The binder covers a patch of beta strands and adjoining loops on a DUF985 domain-containing protein from Cyanobacteriota, where aromatic and leucine side chains lie beside an accessible stretch of backbone.

Target sequence: MPHPEGGWYRELHRSPDQVQRQDGAERSAMTAILFLLPAGAVSCWHRVIGGDEVWTHIDGATLELFQCQGNGTGLKHDALHASNPIQVVPAHTWQAARSLGEYSLMSCCVGPGFEFSDFEMARQHPATERPKLPHPELI

Starting design, a 75-residue minibinder: STKEMDAKVAKMSEKEKKEFHEKIMKEGKKYLKEQGEDPNKQLSVSDMVEVAKAMGISFKNYLFVDAPFEWKPIN

In silico complex, binder last:
């Protein structure tokens, strides 16, 4: 049964212009969403294939953003809020997030544009096939 | 928020969610009137948090019922 965990989104823009990725896939030139993450929900460990993602803090509590490489190494931890509002997650990089308060409202822009076929969650794999990700409570 | 109300919300049928959504809309209008604002204006996210508190539910479960009318879940 789907849960509200992983947050809520509203698409703001999907470019009518198309681009071709190096892997031959065609995508919108870019997409932008609002992303709402309430207390008790987690953006679980996932990665976006073929697109860089820009996170921008818009409103609410500080958002913790975690990134690491495909083998689970190179952990990067950022606290996004008005004084440090923007961070980039490069394509193929594992990412996870949680709010430090009642909610965090973020803008997430992806270029080339996002499609759900690009979305890979760590939990979609059997535990023996997953990368060894830090913060296992976020899987 | 109270664990009993949150558990009830998590078990709601689609019909029950629609009925509860109507209660959320009603509480939202009441909240805006109490703030001296237009009761038909759209709630900010911080207003939604206050409405959830008034109803005794977590904001997460408020969104679980209300968000599908304006937002989409991440799957």
């Amino acid at each position: 049964m789907p849960h509200p965990e992983g947050g809520w989104y509203r698409e703001l823009h999907r470019s009518p212009d198309q681009v071709q990725r190096q892997d031959g896939a065609e995508r919108s030139a870019m997409t932008a969403i609002l992303f709402l993450l309430p207390a008790g929900a987690v953006s679980c460990w996932h990665r976006v294939i073929g697109g860089d993602e820009v996170w921008t803090h818009i409103d609410g509590a500080t958002l913790e953003l975690f990134q690491c490489q495909g083998n689970g190494t190179g952990l990067k931890h950022d606290a996004l809020h008005a004084s440090n509002p923007i961070q980039v997650v490069p394509a193929h990089t594992w990412q996870a997030a949680r709010s430090l308060g009642e909610y965090s409202l973020m803008s997430c822009c992806v270029g080339p544009g996002f499609e759900f076929s690009d979305f890979e969650m760590a939990r979609q794999h059997p535990a023996t096939e997953r990368p060894k990700l830090p913060h296992p409570e976020l899987i | 928020s109270t664990k009993e109300m949150d558990a009830k919300v998590a078990k709601m049928s689609e019909k029950e969610k629609k009925e509860f959504h109507e209660k959320i809309m009603k509480e939202g209008k009441k909240y805006l009137k109490e703030q001296g604002e237009d009761p038909n204006k759209q709630l900010s996210v911080s207003d939604m948090v206050e409405v959830a508190k008034a109803m005794g539910i977590s904001f997460k479960n408020y969104l679980f019922v209300d968000a599908p009318f304006e937002w989409k879940p991440i799957n």

All structures and binding effects described here are computed predictions, not experimental measurements.

At the start, the binder's third helix sets Val45 and Val49 against target Tyr103, while its fourth helix runs across target Pro4, Trp8, Leu36 and Pro38. On a short binder strand, Trp71 nestles among target Trp8, Tyr9, Arg10, Leu34, Leu36 and Leu105. Binder Lys72 and Ile74 form backbone hydrogen bonds with target Tyr9 and Gly7, respectively. Each variant is made from the current lead, initially this design, and compared with it.

What happens with Phe59Tyr in the binder's fourth helix and Pro73Thr in its strand? Predicted affinity is lower, and neither is kept. In the current lead, Phe59 rests against target Pro38 and Tyr103, and Pro73 against target Trp8. Both mutations bring a hydroxyl to largely nonpolar contacts, which may be costly, but the variant cannot be placed reliably on the target.

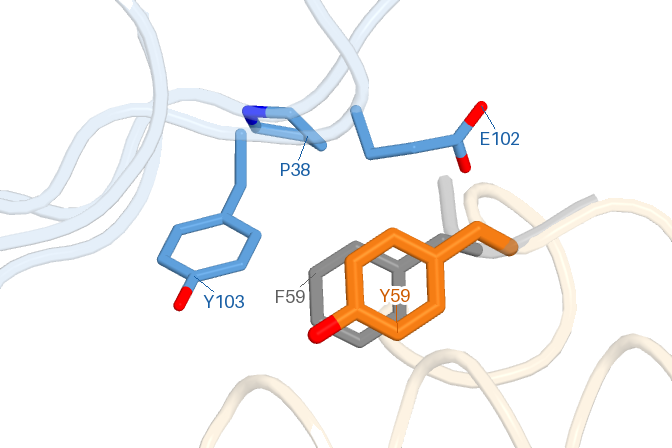
Phe59Tyr is overlaid on the earlier pose, with the old side chain gray, the new one orange, and target Pro38, Glu102 and Tyr103 blue. Only one of the repeated predictions is pictured each time, with dashes for its possible hydrogen bonds; a bond that most other predictions lack is treated as absent in the text.

How does the design respond to Ala67Tyr in the fourth helix and Lys72Trp in the strand? Computed binding is about the same, so the current lead stays. Tyr67 loses alanine's contact with target Trp8. Trp72 gives up the backbone hydrogen bond to target Tyr9 but still touches that residue and reaches target Leu36, while binder Lys60 picks up target Trp8. These gains may offset the losses.

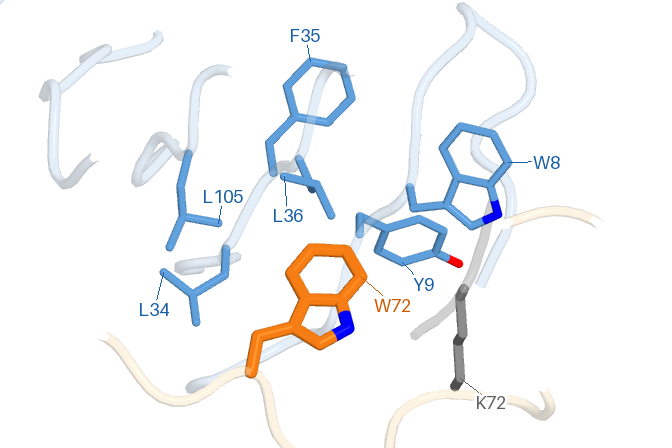
Lys72Trp is shown near target Trp8, Tyr9 and Leu36, with the old binder laid onto the new pose.

What follows from Ser46Val in the third helix and Leu63Phe in the fourth? The modelled interaction gets weaker, and the pair is dropped. Ser46 only grazes target Tyr103, whereas Leu63 fits among target Trp8, Leu36 and Pro38. A rigid ring might crowd that space, though without a dependable pose neither mutation can be singled out.

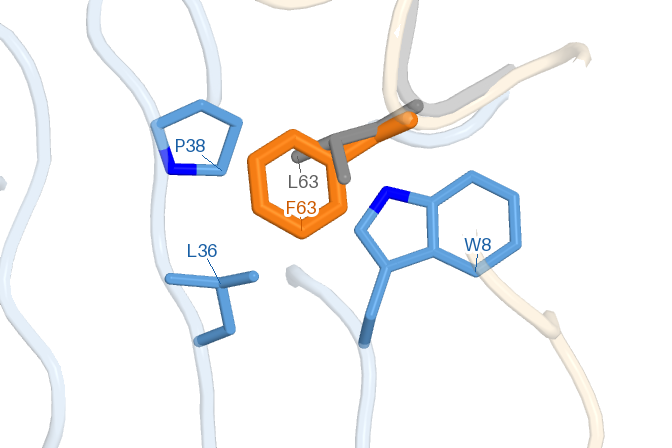
Leu63Phe is overlaid on the earlier pose beside target Trp8, Leu36 and Pro38.

What do Phe59Ala in the fourth helix and Trp71Phe in the strand do together? They are predicted to destabilize the complex and are not kept. Alanine removes the ring that meets target Pro38 and Tyr103, and phenylalanine offers less surface than tryptophan to the target's leucines. Lost packing is a plausible cause, although the variant's placement is uncertain.

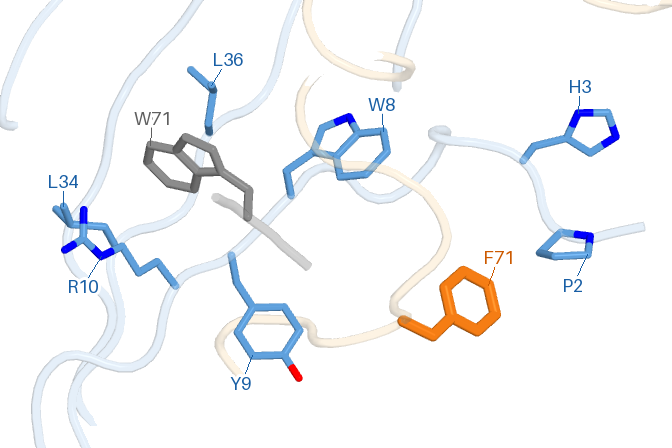
Trp71Phe is overlaid on the earlier pose near target Trp8, Tyr9, Arg10, Leu34 and Leu36.

And if the same positions take Phe59His and Trp71Ile? Computed binding goes down, leaving the starting design as the current lead. Histidine is more polar than phenylalanine, and isoleucine lacks tryptophan's broad, flat face. No reliable pose emerges, but these two variants suggest that at least one of the original aromatics matters.

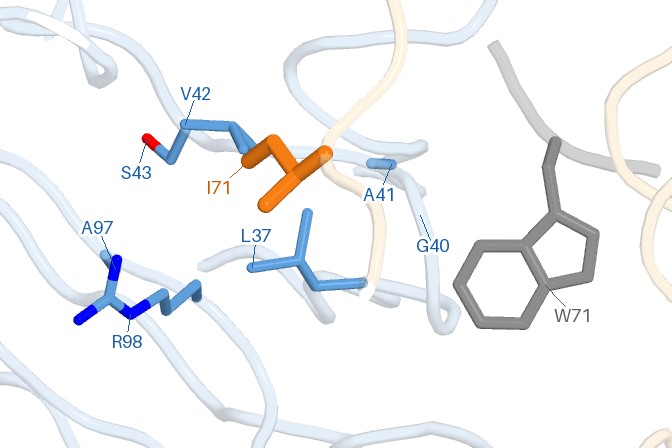
Trp71Ile is overlaid on the earlier pose, with target Leu37, Val42, Ser43 and Arg98 among the residues drawn.

What comes of Phe64Leu in the fourth helix with Lys72Thr in the strand? Predicted affinity is higher, and this variant becomes the current lead. Leu64 retains the contact with target Pro4 and adds target Trp8. Thr72, a residue type well suited to strands, preserves both the backbone hydrogen bond and the packing with target Tyr9. The added nonpolar contact may explain the gain, but the mutations are not tested separately.

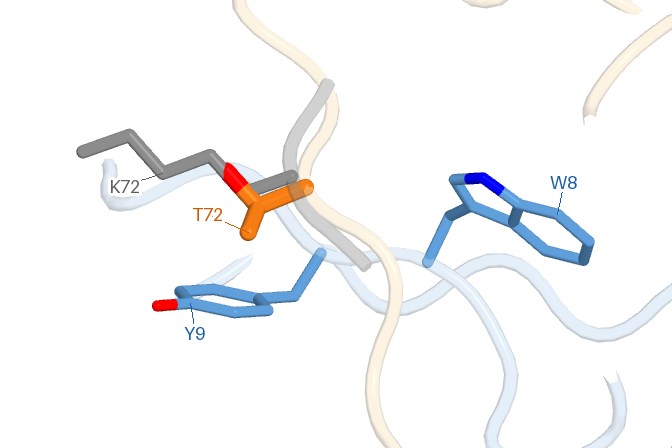
Lys72Thr is shown beside target Trp8 and Tyr9.

How do those positions respond to Leu64Trp and Thr72Gly? The modelled interaction is essentially unchanged, and neither is adopted. Trp64 still touches target Trp8 and trades target Pro4 for Pro2. Gly72 loses its hold on target Tyr9 and merely brushes target Arg10. Either the larger ring compensates, or the hydrogen bond at position 72 contributes less than it appears to.

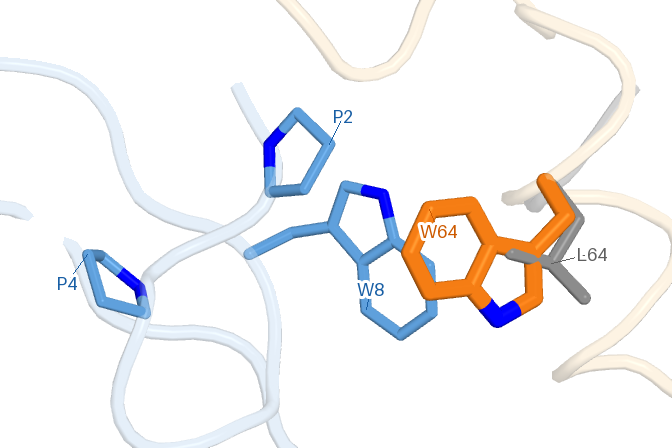
Leu64Trp is shown with target Pro2, Pro4 and Trp8.

What is the effect of Lys60Glu in the fourth helix with Thr72Phe in the strand? This variant is expected to be a weaker binder and is set aside. In the current lead, Lys60 forms a salt bridge with target Glu5 and lies against target Pro38 and Gly40. Glu60 makes only glancing contacts, and Phe72 touches target Tyr9 without the backbone hydrogen bond. Since other variants lose that bond at no net cost, the charge reversal is the likelier cause.

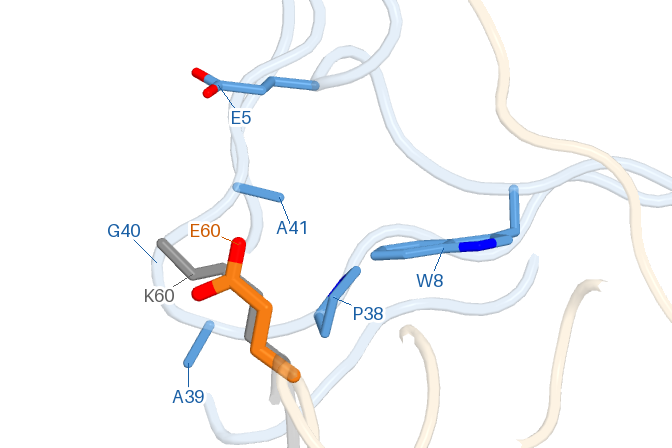
Lys60Glu is shown near target Glu5, Trp8, Pro38 and Gly40.

What happens with two loop mutations, Gly56Asn and Ile74Ala? Computed binding goes up sharply, and both pass into the current lead. Position 56 has no lasting target contact before or after. Ala74 keeps the backbone hydrogen bond to target Gly7 and the contact with Gly6, but sheds isoleucine's packing against target Gly7, Tyr9 and Phe35.

The binder also shifts. Its Gln42 now lies against target Arg10 and hydrogen bonds to the backbone of target Glu11, and its Val45 meets target Leu34. Binder Val45 and Val49 leave target Tyr103, and binder Phe59 loses a contact with target Leu36. The gain may come from this new seating, though the contacts do not reveal how either mutation brings it about.

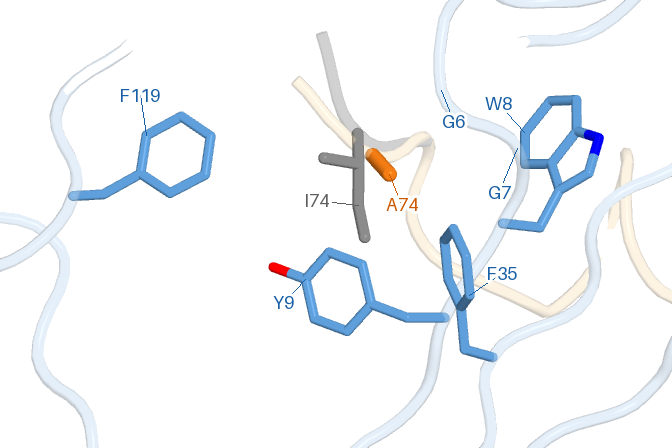
Ile74Ala is shown with target Gly6, Gly7, Tyr9 and Phe35.

How does Met48Gln in the third helix fare alongside Ala74Ser near the binder's end? Predicted affinity is much lower, so both are discarded. Met48 lies along target Arg10, and Ala74 holds the target's Gly6 and Gly7 loop. Neither replacement keeps a stable contact, and the binder adopts a different pose. The more polar side chains may favor water over these sites, but their shares of the loss are unknown.

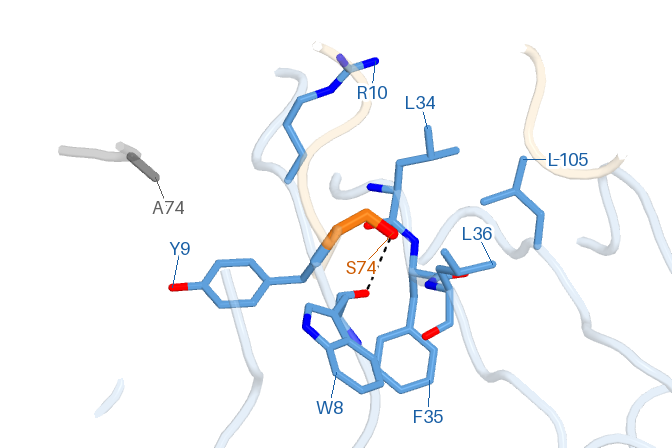
Ala74Ser is shown with target Trp8, Tyr9, Arg10 and Phe35, with the old binder laid onto the new pose.

What about Ala7Lys in the first helix and Asn61Thr in the fourth? The modelled interaction gets stronger, making this variant the current lead. Neither position touches the target consistently before or after, and binder Met48 even loses its contact with target Arg10. The contacts do not explain the gain; an effect on the binder's own fold is one possibility.

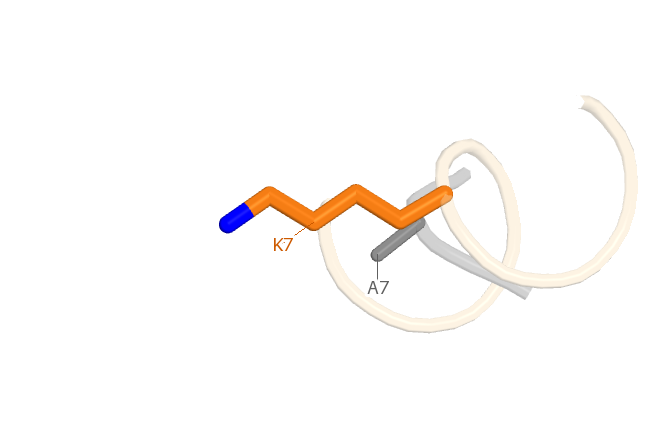
Ala7Lys is shown with no target residue close enough to be drawn.

What results from Asn40Asp in a loop and Thr72Lys in the strand? Predicted affinity holds about level, and the current lead remains. Position 40 makes no regular contact in either form, while Lys72 has the same backbone bond and packing with target Tyr9 as threonine. This fits an interaction that depends little on the side chain.

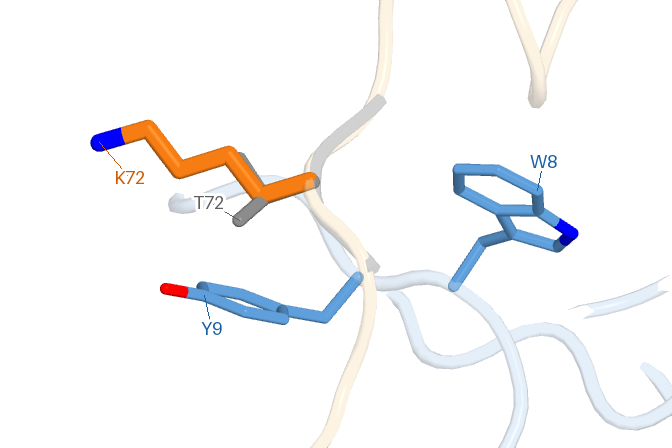
Thr72Lys is shown next to target Trp8 and Tyr9.

How do the neighboring mutations Ala67Glu and Pro68Ala in the fourth helix play out? They are predicted to destabilize the complex greatly and are rejected. Both original residues sit against target Trp8. Glu67 hydrogen bonds to that tryptophan and touches it and target Leu36, but Ala68 loses contact, and binder Leu43 loses its backbone hydrogen bond to target Arg10. Placing a charge on a nonpolar patch, removing proline's packing and rigidity, or both may outweigh the new bond.

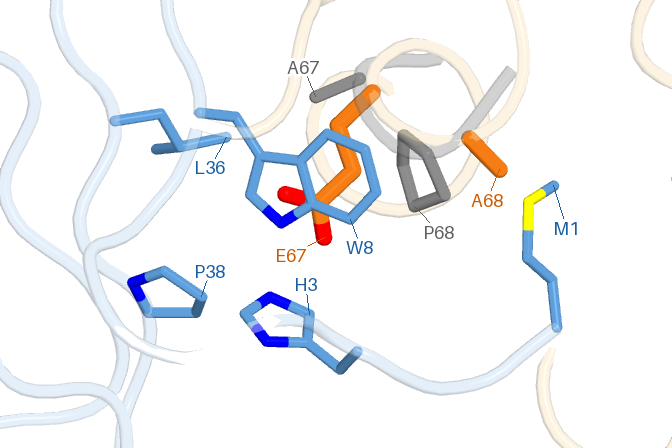
Ala67Glu and Pro68Ala are shown near target Trp8, Leu36 and Pro38.

What if Pro68Trp in the fourth helix is paired with Thr72Met in the strand? Computed binding hardly moves, and neither is carried forward. Trp68 keeps target Trp8 and reaches target Met1 and Pro2, Met72 maintains the interactions with target Tyr9, and binder Val45 gains target Ile58. Proline thus seems replaceable here, although the extra contacts bring no evident benefit.

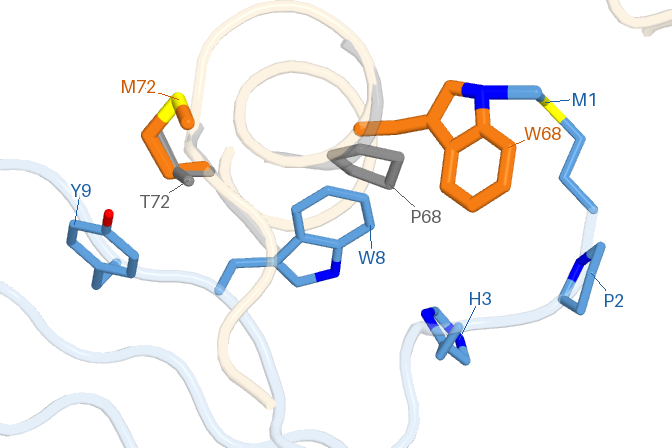
Thr72Met and Pro68Trp are shown with target Met1, Pro2, Trp8 and Tyr9.

Where do Lys60Leu in the fourth helix and Ala74Ile in the terminal loop leave the design? It is expected to bind about as well, so the current lead stands. Lys60, by now paired with target Glu102, gives way to a leucine that touches target Glu102 and Tyr103 without the salt bridge. Ile74 keeps alanine's links to target Gly7 and Tyr9, adding a backbone bond to Gly6 and packing against Gly6, Gly7 and Phe35.

Elsewhere, binder Val45 gains target Ile58 and Leu105, and target Arg10 exchanges its hydrogen bond with binder Leu43 for a salt bridge with binder Asp66. The changes may cancel, and they caution against crediting alanine alone for the earlier large gain.

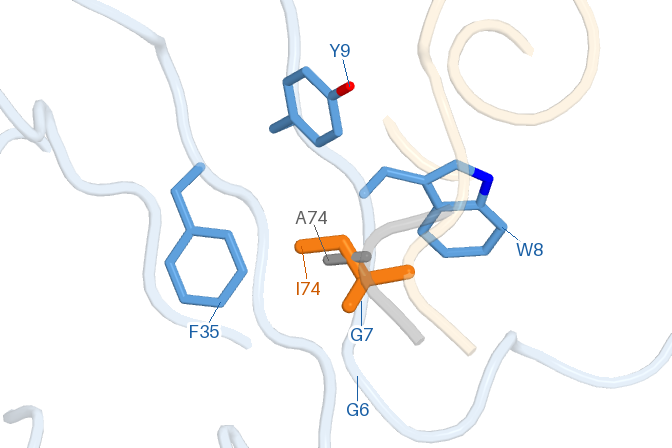
Ala74Ile is shown beside target Gly6, Gly7, Tyr9 and Phe35.

What do Pro68Lys in the fourth helix and Thr72Glu in the strand bring? The modelled interaction is about as strong as before, and the pair is not retained. Lys68 only skims target Trp8, Glu72 preserves the backbone bond and packing with target Tyr9, and binder Asp66 gains a salt bridge with target Arg10. That bridge may make up for reduced packing. The tolerance at position 68 also points toward Ala67Glu as the larger problem in the earlier pair, without proving it.

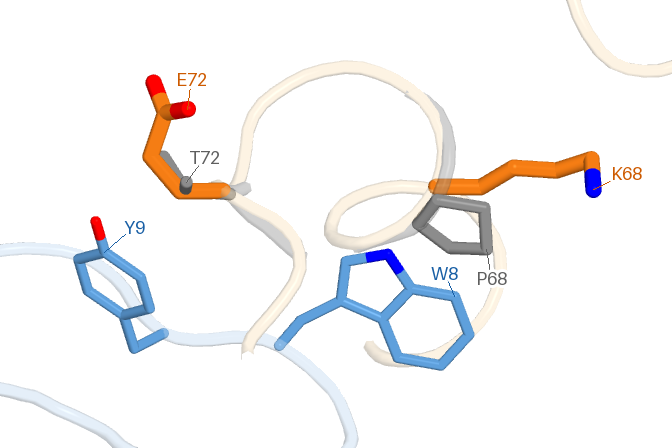
Thr72Glu and Pro68Lys are shown with target Trp8 and Tyr9.

The best design overall carries Ala7Lys, Gly56Asn, Asn61Thr, Phe64Leu, Lys72Thr and Ile74Ala. Its predicted affinity is much higher than that of the starting design, and its interface is modelled with confidence.

Final sequence: STKEMDKKVAKMSEKEKKEFHEKIMKEGKKYLKEQGEDPNKQLSVSDMVEVAKAMNISFKTYLLVDAPFEWTPAN

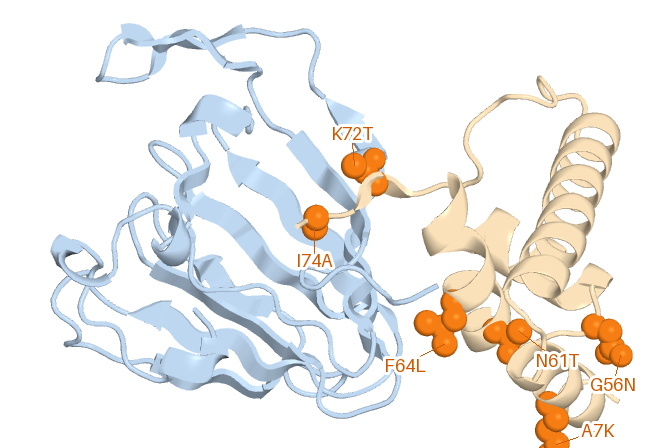
The whole final complex is shown with the target pale blue, the binder pale orange, and side chains that differ from the start as orange spheres.

Against this target, the predictions favor nonpolar cover for its Trp8, Leu34, Leu36, Tyr103 and Leu105. Binder Trp71 supplies a broad aromatic surface, supported by hydrophobic Val45, Phe59 and Leu63, while small Ala67 joins Pro68 and Pro73 around target Trp8. Binder positions 72 and 74 pair with the backbone of target Tyr9 and Gly7. Position 72 accepts many side chains, position 74 appears to suit alanine or isoleucine, and position 68 also has some latitude. Polar contacts complete the site, linking binder Glu14 to target Met1, binder Gln42 and Leu43 to target Glu11 and Arg10, and binder Lys60 to target Glu102.

The predictions disfavor variants that shrink Trp71, make position 59 smaller or more polar, enlarge Leu63, put glutamate at 60 or 67, or make positions 48 and 74 more polar together. Each warning rests on paired mutations, so it is tentative for any single residue. Extra contacts alone do not reliably raise predicted affinity, and how the whole binder sits on the target appears to matter as well.